Self-study: fitting a nanobody to a greasy pocket with a polar rim on ABHD10

How does a small protein hold a surface that is greasy in one place and charged or polar right beside it? That is the problem posed by this site on ABHD10, the mitochondrial palmitoyl-protein thioesterase, an enzyme that removes fatty acyl groups from proteins. A binder needs oily side chains for the pocket and hydrogen-bonding partners for the rim, all on loops that hold their shape. The binder here is a nanobody, a single antibody domain whose three variable loops are CDR1, CDR2 and CDR3. Everything below, structures and outcomes alike, is a computer model's prediction, judged from how well it rates the interface; nothing is measured.

The target chain, which may be one domain of the full protein: MLTSSYRDTPSFLESSGGDRIAYRHRRGDGPTILWLGGFLSDMNGSKIAAISSVAAARGWDFLCFDYFAHGETGGVFEEARVGRWRDNVLAVADSLTEGPVVAVGSSMGGHMLSLLIRERPGKVQAAGFIAPAADFATKLMLPSLSPEGQRQLETTGVYMMPGYERPVPLSQAFFDEATGHEVLNAPIAFDGPVRILHGMKDDIVPWQHGVRLLEAFSTPDAQIQLIKDGDHRLSRDQDLALLVQMVAELHGN
The starting nanobody: EVQLVESGGGLVQAGDSLRLSCTASGRTLDVRSMAWFRQAPGKEREFVSVISLSSGSTDYADSVRGRFSISADSAKNTVYLQMNSLKPEDTAVYYCAVNKFIFGGLTREEGEYHHWGQGTQVTVSS

Modelled complex:
Amino acid sequence: MLTSSYRDTPSFLESSGGDRIAYRHRRGDGPTILWLGGFLSDMNGSKIAAISSVAAARGWDFLCFDYFAHGETGGVFEEARVGRWRDNVLAVADSLTEGPVVAVGSSMGGHMLSLLIRERPGKVQAAGFIAPAADFATKLMLPSLSPEGQRQLETTGVYMMPGYERPVPLSQAFFDEATGHEVLNAPIAFDGPVRILHGMKDDIVPWQHGVRLLEAFSTPDAQIQLIKDGDHRLSRDQDLALLVQMVAELHGN
Amino acid sequence: EVQLVESGGGLVQAGDSLRLSCTASGRTLDVRSMAWFRQAPGKEREFVSVISLSSGSTDYADSVRGRFSISADSAKNTVYLQMNSLKPEDTAVYYCAVNKFIFGGLTREEGEYHHWGQGTQVTVSS
């Protein structure tokens, strides 16, 4: 039985870039499990709740946070950039963790985890990925942009992406900036274990993109588990059980 | 490039059933979902139904819910629209369309669809 969502009043980190980053930190034994959330996520999801529950039961250190324009961090989404979200990750890792971490990234969080690995060699000792969306803006969204999306970018400079509760504004400036943060154009140097979970029924990120990320990592200690009937969320009880197994393996106890 | 061929249209009586099919060919590996839209004389084109080719999830316009059923044969890159209890109001040209956008879900917005068939006429007489 999974417990309810991880819920404490968030703490805040004042980053040097000016973002006031909301985070929750369950103190425990290291290495820290660092959660890297997805696009438009917050700290109240079922996957966070599942990891928080096992961390509490096992006494593990567990850290999660909200990116700029997400959750309790707040901010205006139109001002968000991939590099700004990367800077949020770096600020959290640099300021709130001691020693190497076990990092777990979901969807866009897989892109952020890959950036963390690149920008802080040695900081990540083991990497877990759920439905990872590496290079999501430049390799998934932009090349598949709808005719209406292309028209909007050309005429107004902003694509109002549907499919969420509210249309999501994605500007030409957002896409241009994202080109500087790609991780799939060269091998990703990493010596630790990599584990990827991906659903084959994923309507948001094709499972083949998870295989592409696996191929990019230089470490031979890398595996992907494809869940034939799994969706993008991987939040059924059996999916969450696989997630907890992965985290425990990567944590080492 | 994806090409779409609709078939199965025709003239039927109110209360009858009809099954439309649409086969995608060409570069189909990038197709995420397939939809049916329709355009009655003098009206704007409107959404009918959509299905995800990866998950099988579906959506329906309220006007057809319970009467129409969308399905897919992913091995044949074919989508079907089973139309039951047809009414004169269902008279329209029915268009098949594909959506390739990654990172988006199912959508009713016609502007989000990348490729369209030429359409097949369905006429329901009273």
């Amino acid at each position: 039985m999974l417990t309810s969502s991880y819920r404490d009043t968030p703490s805040f980190l004042e980053s040097s870039g000016g973002d006031r980053i909301a985070y929750r930190h369950r103190r425990g034994d290291g290495p820290t499990i660092l959660w890297l959330g997805g696009f438009l996520s917050d700290m109240n999801g079922s996957k966070i709740a599942a990891i928080s529950s096992v961390a509490a039961a096992r006494g593990w250190d567990f850290l999660c946070f909200d990116y700029f324009a997400h959750g309790e961090t707040g901010g205006v989404f139109e001002e968000a950039r991939v590099g700004r979200w990367r800077d949020n990750v770096l600020a959290v890792a640099d300021s709130l963790t001691e020693g190497p971490v076990v990092a777990v990234g979901s969807s866009m969080g897989g892109h952020m985890l890959s950036l963390l690995i690149r920008e802080r060699p040695g900081k990540v000792q083991a990497a877990g990925f759920i439905a990872p969306a590496a290079d999501f803006a430049t390799k998934l969204m932009l090349p598949s942009l709808s005719p209406e999306g292309q028209r909007q970018l050309e005429t107004t400079g902003v694509y109002m992406m549907p499919g969420y509760e509210r249309p999501v504004p994605l500007s030409q400036a957002f896409f241009d900036e994202a080109t500087g943060h790609e991780v799939l154009n060269a091998p990703i140097a990493f010596d630790g274990p990599v584990r990827i979970l991906h659903g084959m029924k994923d309507d948001i990120v094709p499972w083949q993109h998870g295989v592409r990320l696996l191929e990019a990592f230089s470490t031979p200690d890398a595996q992907i588990q494809l869940i034939k009937d799994g969706d993008h969320r991987l939040s059924r009880d059996q999916d969450l059980a696989l997630l907890v197994q992965m985290v425990a393996e990567l944590h080492g106890n | 490039e994806v090409q779409l061929v609709e078939s199965g249209g025709g003239l039927v009586q109110a209360g009858d059933s009809l099954r439309l099919s649409c086969t995608a060919s060409g570069r189909t590996l990038d197709v995420r979902s397939m939809a049916w839209f329709r355009q009655a004389p003098g009206k704007e084109r409107e959404f009918v139904s959509v299905i995800s080719l990866s998950s099988g999830s579906t959506d329906y316009a309220d006007s057809v819910r319970g009467r129409f059923s969308i399905s897919a044969d992913s091995a044949k890159n074919t989508v079907y629209l089973q139309m039951n209890s047809l009414k004169p109001e269902d008279t329209a040209v029915y268009y098949c369309a594909v959506n390739k956008f990654i990172f988006g879900g199912l959508t009713r917005e016609e502007g989000e669809y990348h490729h369209w068939g030429q359409g097949t006429q369905v006429t329901v007489s009273s």

Residues are numbered sequentially along each chain, not by an antibody scheme. In the starting model, the binder's CDR3 does most of the work. Its Phe103 sits among the target's Phe39, Phe136, Met141, Ile204 and Val205, while its Glu112 hydrogen-bonds to the target's Ser146 and Tyr159. From CDR2, the binder's Ser52, Ser54 and Ser55 hydrogen-bond to the target's Asp203. Each variant below is compared with the incumbent, the best design so far.

Consider the binder's position 101, near the start of CDR3. Is binding impaired by F101G?

Result: Yes, impaired, the model predicts, and the starting design remains the incumbent. Phe101 lies against the target's Met141, Ser144, Leu145, Tyr159 and Met161; Gly101 keeps only a faint touch on Ser144. A likely reason is that glycine has no side chain to offer and leaves the loop more flexible.

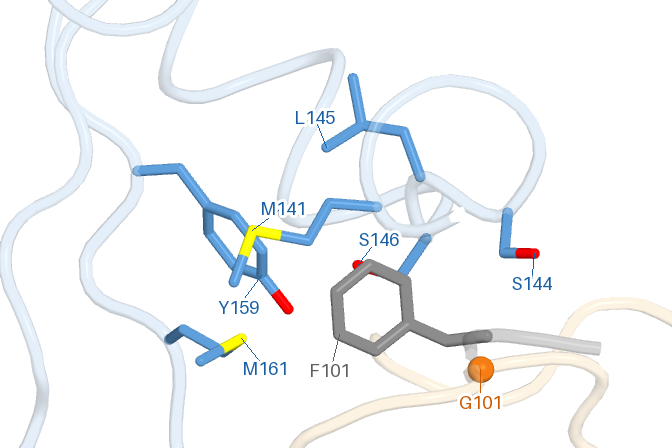
F101G in close-up, with the old side chain in gray, the new one in orange and the target's Met141, Ser144, Leu145, Ser146, Tyr159 and Met161 in blue. Throughout, dashed lines are the polar contacts of just the one model drawn; the description keeps to bonds found in a majority of the models.

Further along CDR3, the binder's Glu109 is replaced by proline. Is the E109P variant a gain or a loss for binding?

Result: Seemingly a gain, by prediction, so E109P joins the incumbent. Glu109 has no steady contact with the target, and Pro109 only grazes the target's Pro162. In CDR2, the binder's Ser55 now also rests against the target's Lys201. With so little direct contact, the benefit may come from proline's rigidity in the loop, though the contacts don't prove it.

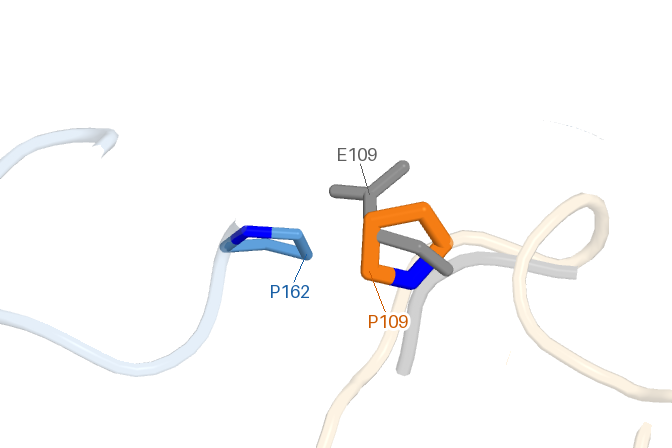
E109P in close-up, with the target's Pro162 drawn.

The binder's Phe103 lies in the middle of CDR3. Would F103I tighten or loosen the grip on the target?

Result: Loosen it, according to the model, so the incumbent stays. Phe103 reaches the target's Phe39, Ala133, Phe136, Met141, Ile204 and Val205. Ile103 keeps Met141 but otherwise meets Met161 and Tyr164. Nearby, the binder's Ile102 loses its backbone hydrogen bond to the target's Ser144 and its contact with Pro206; a new hydrogen bond from the binder's Arg108 to the backbone of Pro162 doesn't make up the difference. Isoleucine is oily but smaller and not aromatic, so it probably fills this pocket less well.

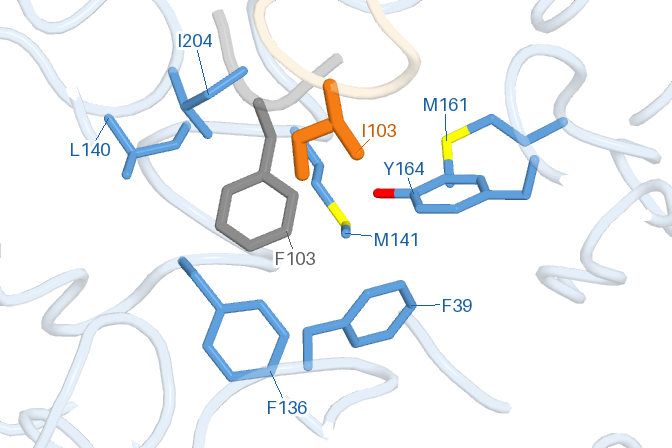
F103I in close-up, with the target's Phe39, Phe136, Leu140, Met141, Met161, Tyr164 and Ile204 drawn.

The binder's Lys100 stands at the start of CDR3. Is binding impaired by K100E, which reverses its charge?

Result: Yes, and by a large margin in the prediction; the incumbent is unchanged. Lys100 makes only slight contact with the target's Ser144, and the model can't place Glu100 with confidence. So small a contact can't explain so large a drop. The reversed charge may be unwelcome here, but that is an inference.

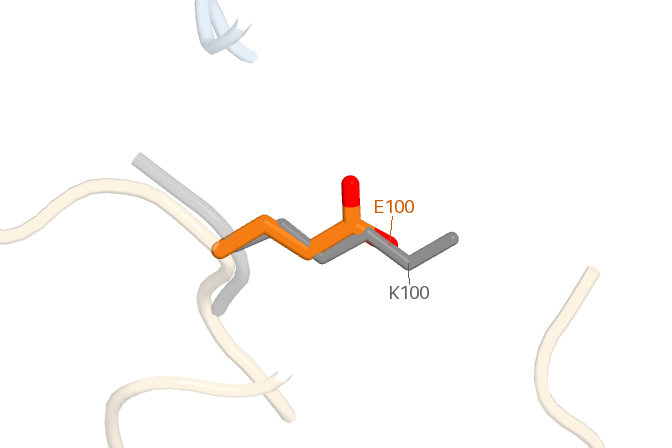
K100E in close-up, where no target residue is close enough to be drawn.

Back at position 101, the replacement is now leucine. Is the F101L variant a gain or a loss for binding?

Result: Seemingly a loss, and a large one as predicted, so Phe101 stays in the incumbent. It touches the target's Met141, Ser144, Leu145 and Met161, whereas Leu101 only skims Ser144 and Tyr159. The binder's Ile102 gains contact with Ser144, but Ser55 loses Lys201. Leucine is oily too, so greasiness alone evidently doesn't satisfy this position; the contacts don't say what else is missing.

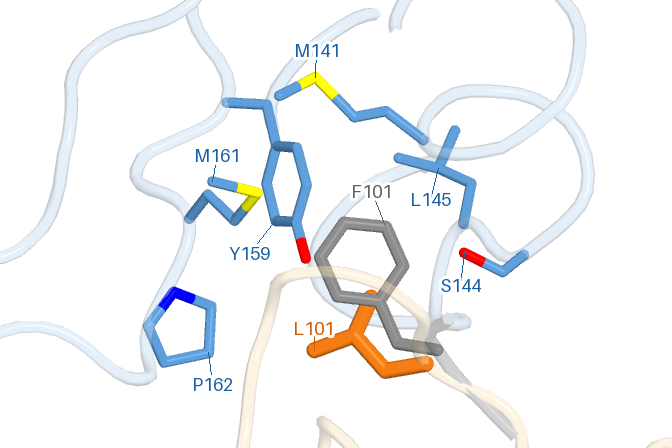
F101L in close-up, with the target's Met141, Ser144, Leu145, Tyr159, Met161 and Pro162 drawn.

Four replacements now arrive together: S52D in CDR2, and K100N, F101I and G111R in CDR3. Would this set tighten or loosen the grip on the target?

Result: Loosen it, by a wide predicted margin, and the incumbent stands. Before the change, the binder's Ser52 hydrogen-bonds to the target's Asp203, Phe101 makes its oily contacts, and Gly111 pairs backbone to backbone with the target's Glu148. Afterwards none of the four new residues has a reliable position. Setting Asp52 near Asp203 brings like charges together, which may contribute, but the set can't show which replacement does the harm.

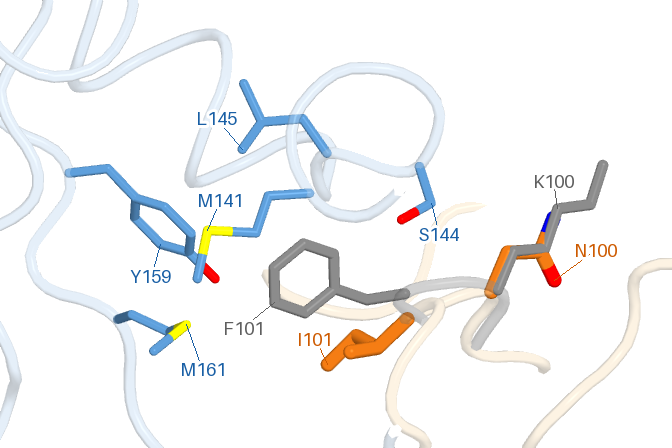
F101I and K100N in close-up, the variant laid onto the earlier design's pose, with the target's Met141, Ser144, Leu145, Tyr159 and Met161 drawn.

Late in CDR3, the binder's Glu112 is exchanged for an oily residue. Is binding impaired by E112L?

Result: Yes, impaired severely in the model's estimate, so Glu112 remains in the incumbent. It hydrogen-bonds to the target's Ser146 and Tyr159 and also lies against Pro162. Leu112 has no dependable placement. The likely reason is simple: a leucine side chain can't form hydrogen bonds, so the polar partners go unanswered.

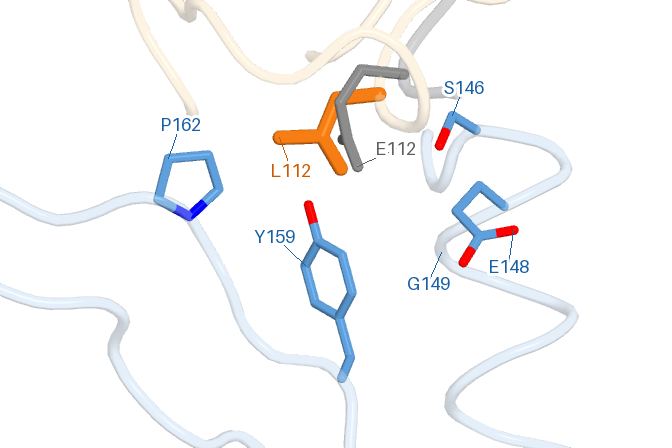
E112L in close-up, with the target's Ser146, Glu148, Gly149, Tyr159 and Pro162 drawn.

Next door sits the binder's Tyr113. Is the Y113I variant a gain or a loss for binding?

Result: Seemingly a loss, and a large one by prediction; the incumbent keeps Tyr113. Both tyrosine and isoleucine only brush the target's Pro147, so direct contact explains little. The visible changes are elsewhere in CDR3: the binder's Phe101 loses Met141, and Phe103 loses Val205. Tyr113 may help support the loop, though the contacts only hint at this.

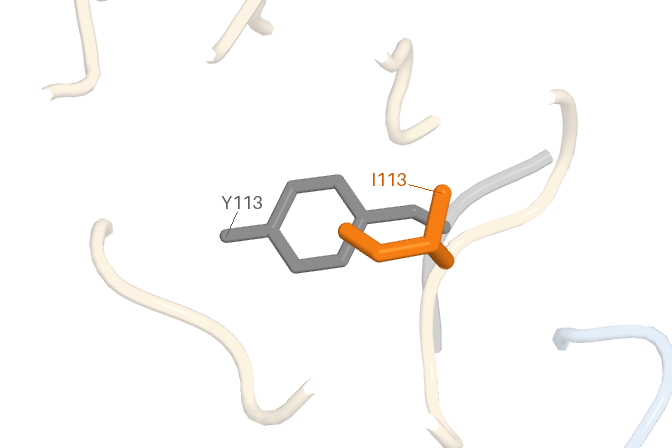
Y113I in close-up, where no target residue is close enough to be drawn.

Position 100 returns, this time with a neutral, polar residue. Would K100Q tighten or loosen the grip on the target?

Result: Loosen it, the model suggests, so Lys100 stays in the incumbent. Lysine and glutamine both make the same slight contact with the target's Ser144. The binder's Ile102 gains Ile204 and Pro109 gains firmer contact with Pro162, but Phe103 loses Phe39. Losing the positive charge may matter, although the contacts don't show a partner for it.

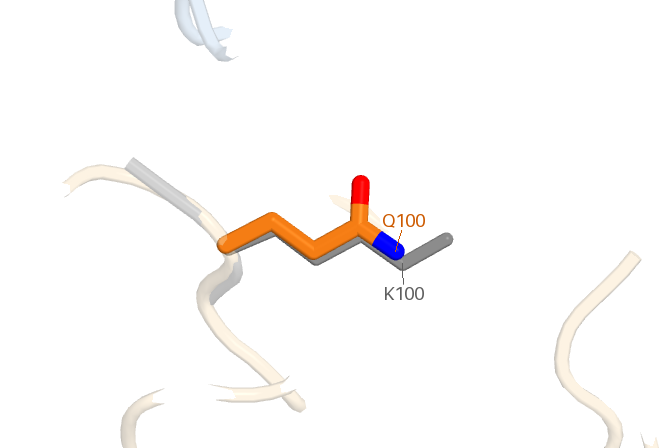
K100Q in close-up, where no target residue is close enough to be drawn.

Another set of four combines R32S in CDR1, S57A in CDR2, and E112K and Y113N in CDR3. Is binding impaired by these replacements together?

Result: Yes, the predicted loss is large, and the incumbent holds. Here the binder's Arg32 hydrogen-bonds to the backbone of the target's Asp202, Ser57 lightly touches Asp203, and Glu112 holds Ser146 and Tyr159. None of the four replacements is placed with confidence. Reversing the charge at 112 is a plausible contributor, but the blame can't be divided.

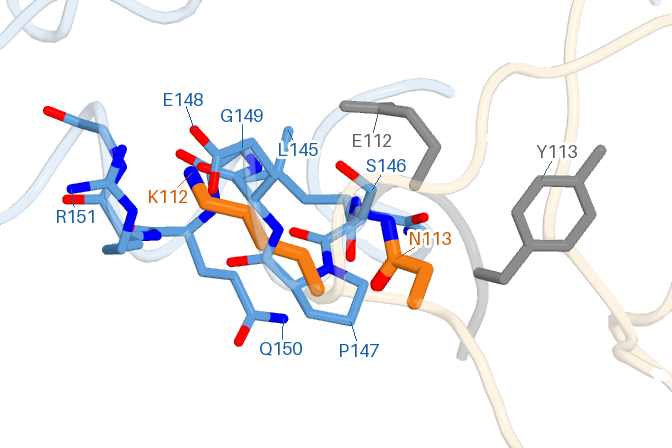
E112K and Y113N in close-up, the variant laid onto the earlier design's pose, with the target's Ser144, Leu145, Ser146, Pro147, Glu148, Gly149, Gln150, Arg151 and Gln152 drawn.

Position 101 is tested with valine. Is the F101V variant a gain or a loss for binding?

Result: Seemingly a gain, as modelled, so F101V enters the incumbent. This is surprising from the contacts: Phe101 meets the target's Met141, Ser144, Leu145 and Met161, while Val101 meets only Ser146. The binder's Ile102 gains Ser144, but Ser52 loses its hydrogen bond to Asp203, and His114 loses one to the backbone of Ser144. The contacts don't explain the improvement. Valine's compact, stiffer side chain may suit the loop better.

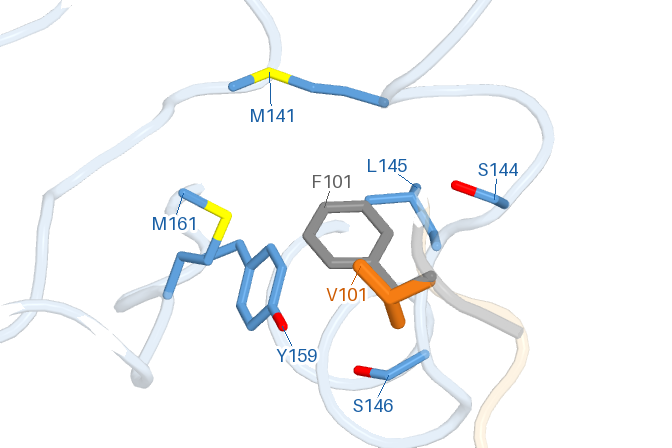
F101V in close-up, with the target's Met141, Ser144, Leu145, Ser146, Tyr159 and Met161 drawn.

At position 103, phenylalanine gives way to its close relative with an added hydroxyl. Would F103Y tighten or loosen the grip on the target?

Result: Loosen it, by prediction, and the incumbent keeps Phe103. Tyr103 retains all the oily neighbors and the backbone pairing with the target's Ile204. It gains a hydrogen bond to Ser107, while the backbone hydrogen bond to Tyr164 disappears. Placing a polar hydroxyl in a greasy pocket probably costs more than the new bond returns.

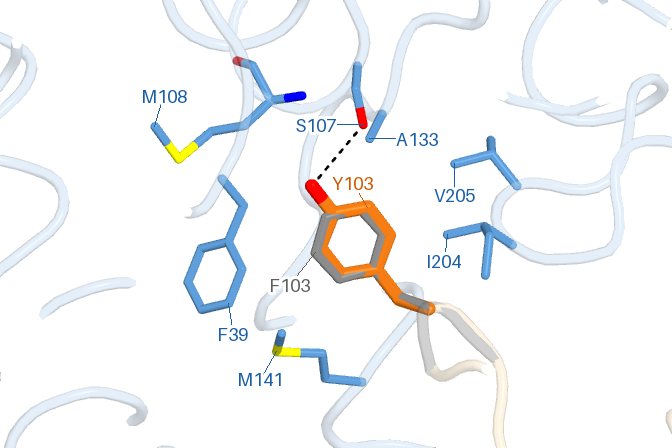
F103Y in close-up, with the target's Phe39, Ser107, Met108, Ala133, Met141, Ile204 and Val205 drawn.

Between those two positions, the binder's Ile102 is trimmed slightly. Is binding impaired by I102V?

Result: No, it is preserved; the model ranks the two about equally, and the incumbent is kept. Both side chains touch the target's Leu140, Ser144 and Pro206, and both residues make the backbone hydrogen bond to Ser144. The binder's Ser52 regains its bond to Asp203 without a clear overall benefit. Valine and isoleucine are similar enough in shape and oiliness to make this unsurprising.

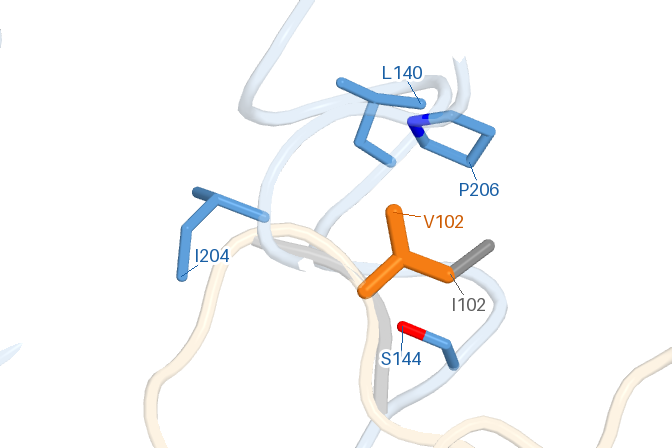
I102V in close-up, with the target's Leu140, Ser144, Ile204 and Pro206 drawn.

Four replacements come together again: V31I in CDR1, S54A in CDR2, and I102V and G105P in CDR3. Is this variant a gain or a loss for binding?

Result: Seemingly a gain, in the model's prediction, and all four enter the incumbent. Ile31, like Val31, has no steady contact with the target. Ala54 settles against the target's Asp203, Val102 repeats its predecessor's contacts, and Pro105 lies against Gly163 and Tyr164, where Gly105 had little hold. The binder's Ser52 also regains its hydrogen bond to Asp203. Proline's added surface and stiffness may help, but the set doesn't isolate any one contribution.

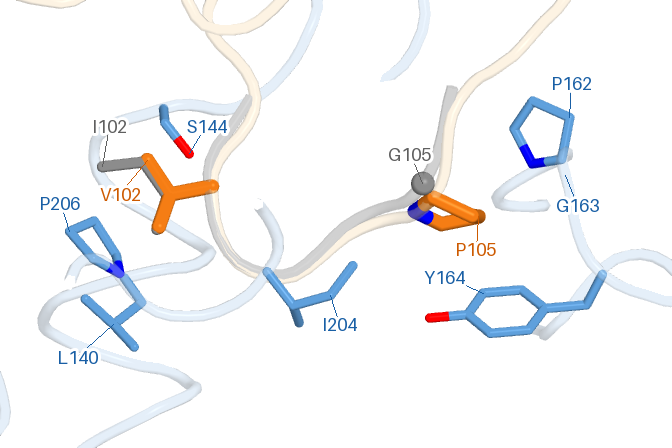
I102V and G105P in close-up, with the target's Leu140, Ser144, Pro162, Gly163, Tyr164, Ile204 and Pro206 drawn.

A further set joins R32H in CDR1, S52R in CDR2, and G104T and G111A in CDR3. Would it tighten or loosen the grip on the target?

Result: Loosen it, and greatly, the model predicts, so the incumbent stays. Some contacts look attractive: the binder's Arg52 forms a salt bridge with the target's Asp203, Thr104 reaches Met161, and Ala111 keeps the backbone pairing with Glu148. Yet Val102 loses Ser144, Pro109 loses Pro162, and Glu112 loses its hydrogen bond to Tyr159. The new charge pair evidently doesn't offset the rest, but the set can't reveal which replacement is costly.

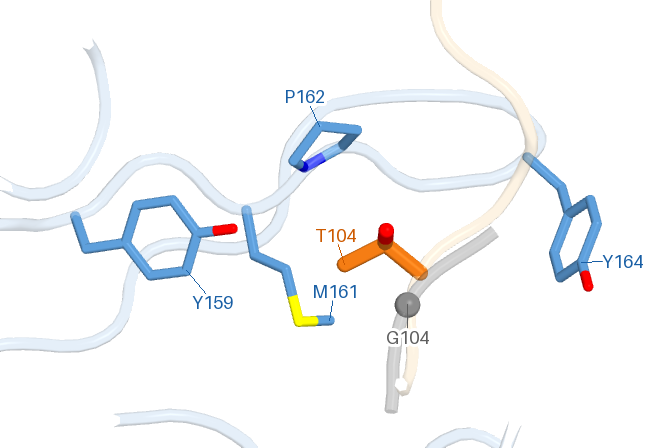
G104T in close-up, with the target's Tyr159, Met161, Pro162 and Tyr164 drawn.

The overall best is therefore the incumbent carrying V31I, S54A, F101V, I102V, G105P and E109P, predicted to be far better than the starting design.

The best design: EVQLVESGGGLVQAGDSLRLSCTASGRTLDIRSMAWFRQAPGKEREFVSVISLASGSTDYADSVRGRFSISADSAKNTVYLQMNSLKPEDTAVYYCAVNKVVFGPLTRPEGEYHHWGQGTQVTVSS

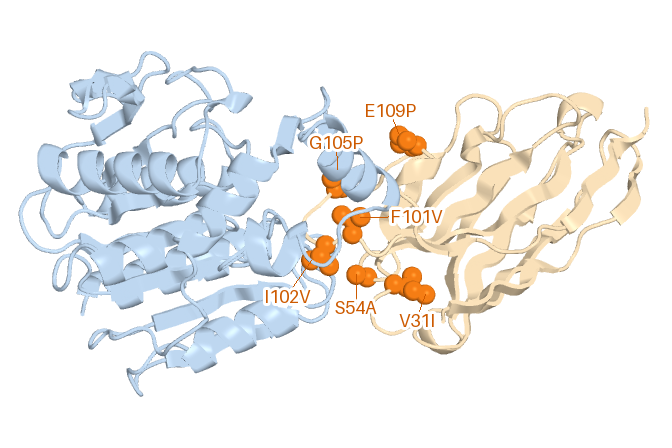
The whole final complex, with the target in pale blue, the binder in pale orange and the side chains that differ from the start as orange spheres.

What, then, does this target want from a binder? The predictions favor phenylalanine at 103, in the pocket lined by the target's Phe39, Phe136, Met141, Ile204 and Val205: isoleucine and tyrosine both fare worse. Position 102 accepts isoleucine or valine. Position 101 favors valine over phenylalanine, leucine or glycine, for reasons the contacts leave open. Glu112 appears important for its hydrogen bonds to Ser146 and Tyr159, so an oily residue there is best avoided. Keeping Lys100 and Tyr113 is also favored, even though both touch the target only lightly.

Proline at 109 is supported on its own. Proline at 105 and alanine at 54 are supported only as part of a group, as is isoleucine at 31. Ser52 and Gly111 serve the final interface through Asp203 and Glu148; their replacements appear only in losing sets, so caution is wiser than a firm rule. The broader lesson is that more contacts, or even a new salt bridge, don't guarantee a better prediction: the fit of the whole loop counts too.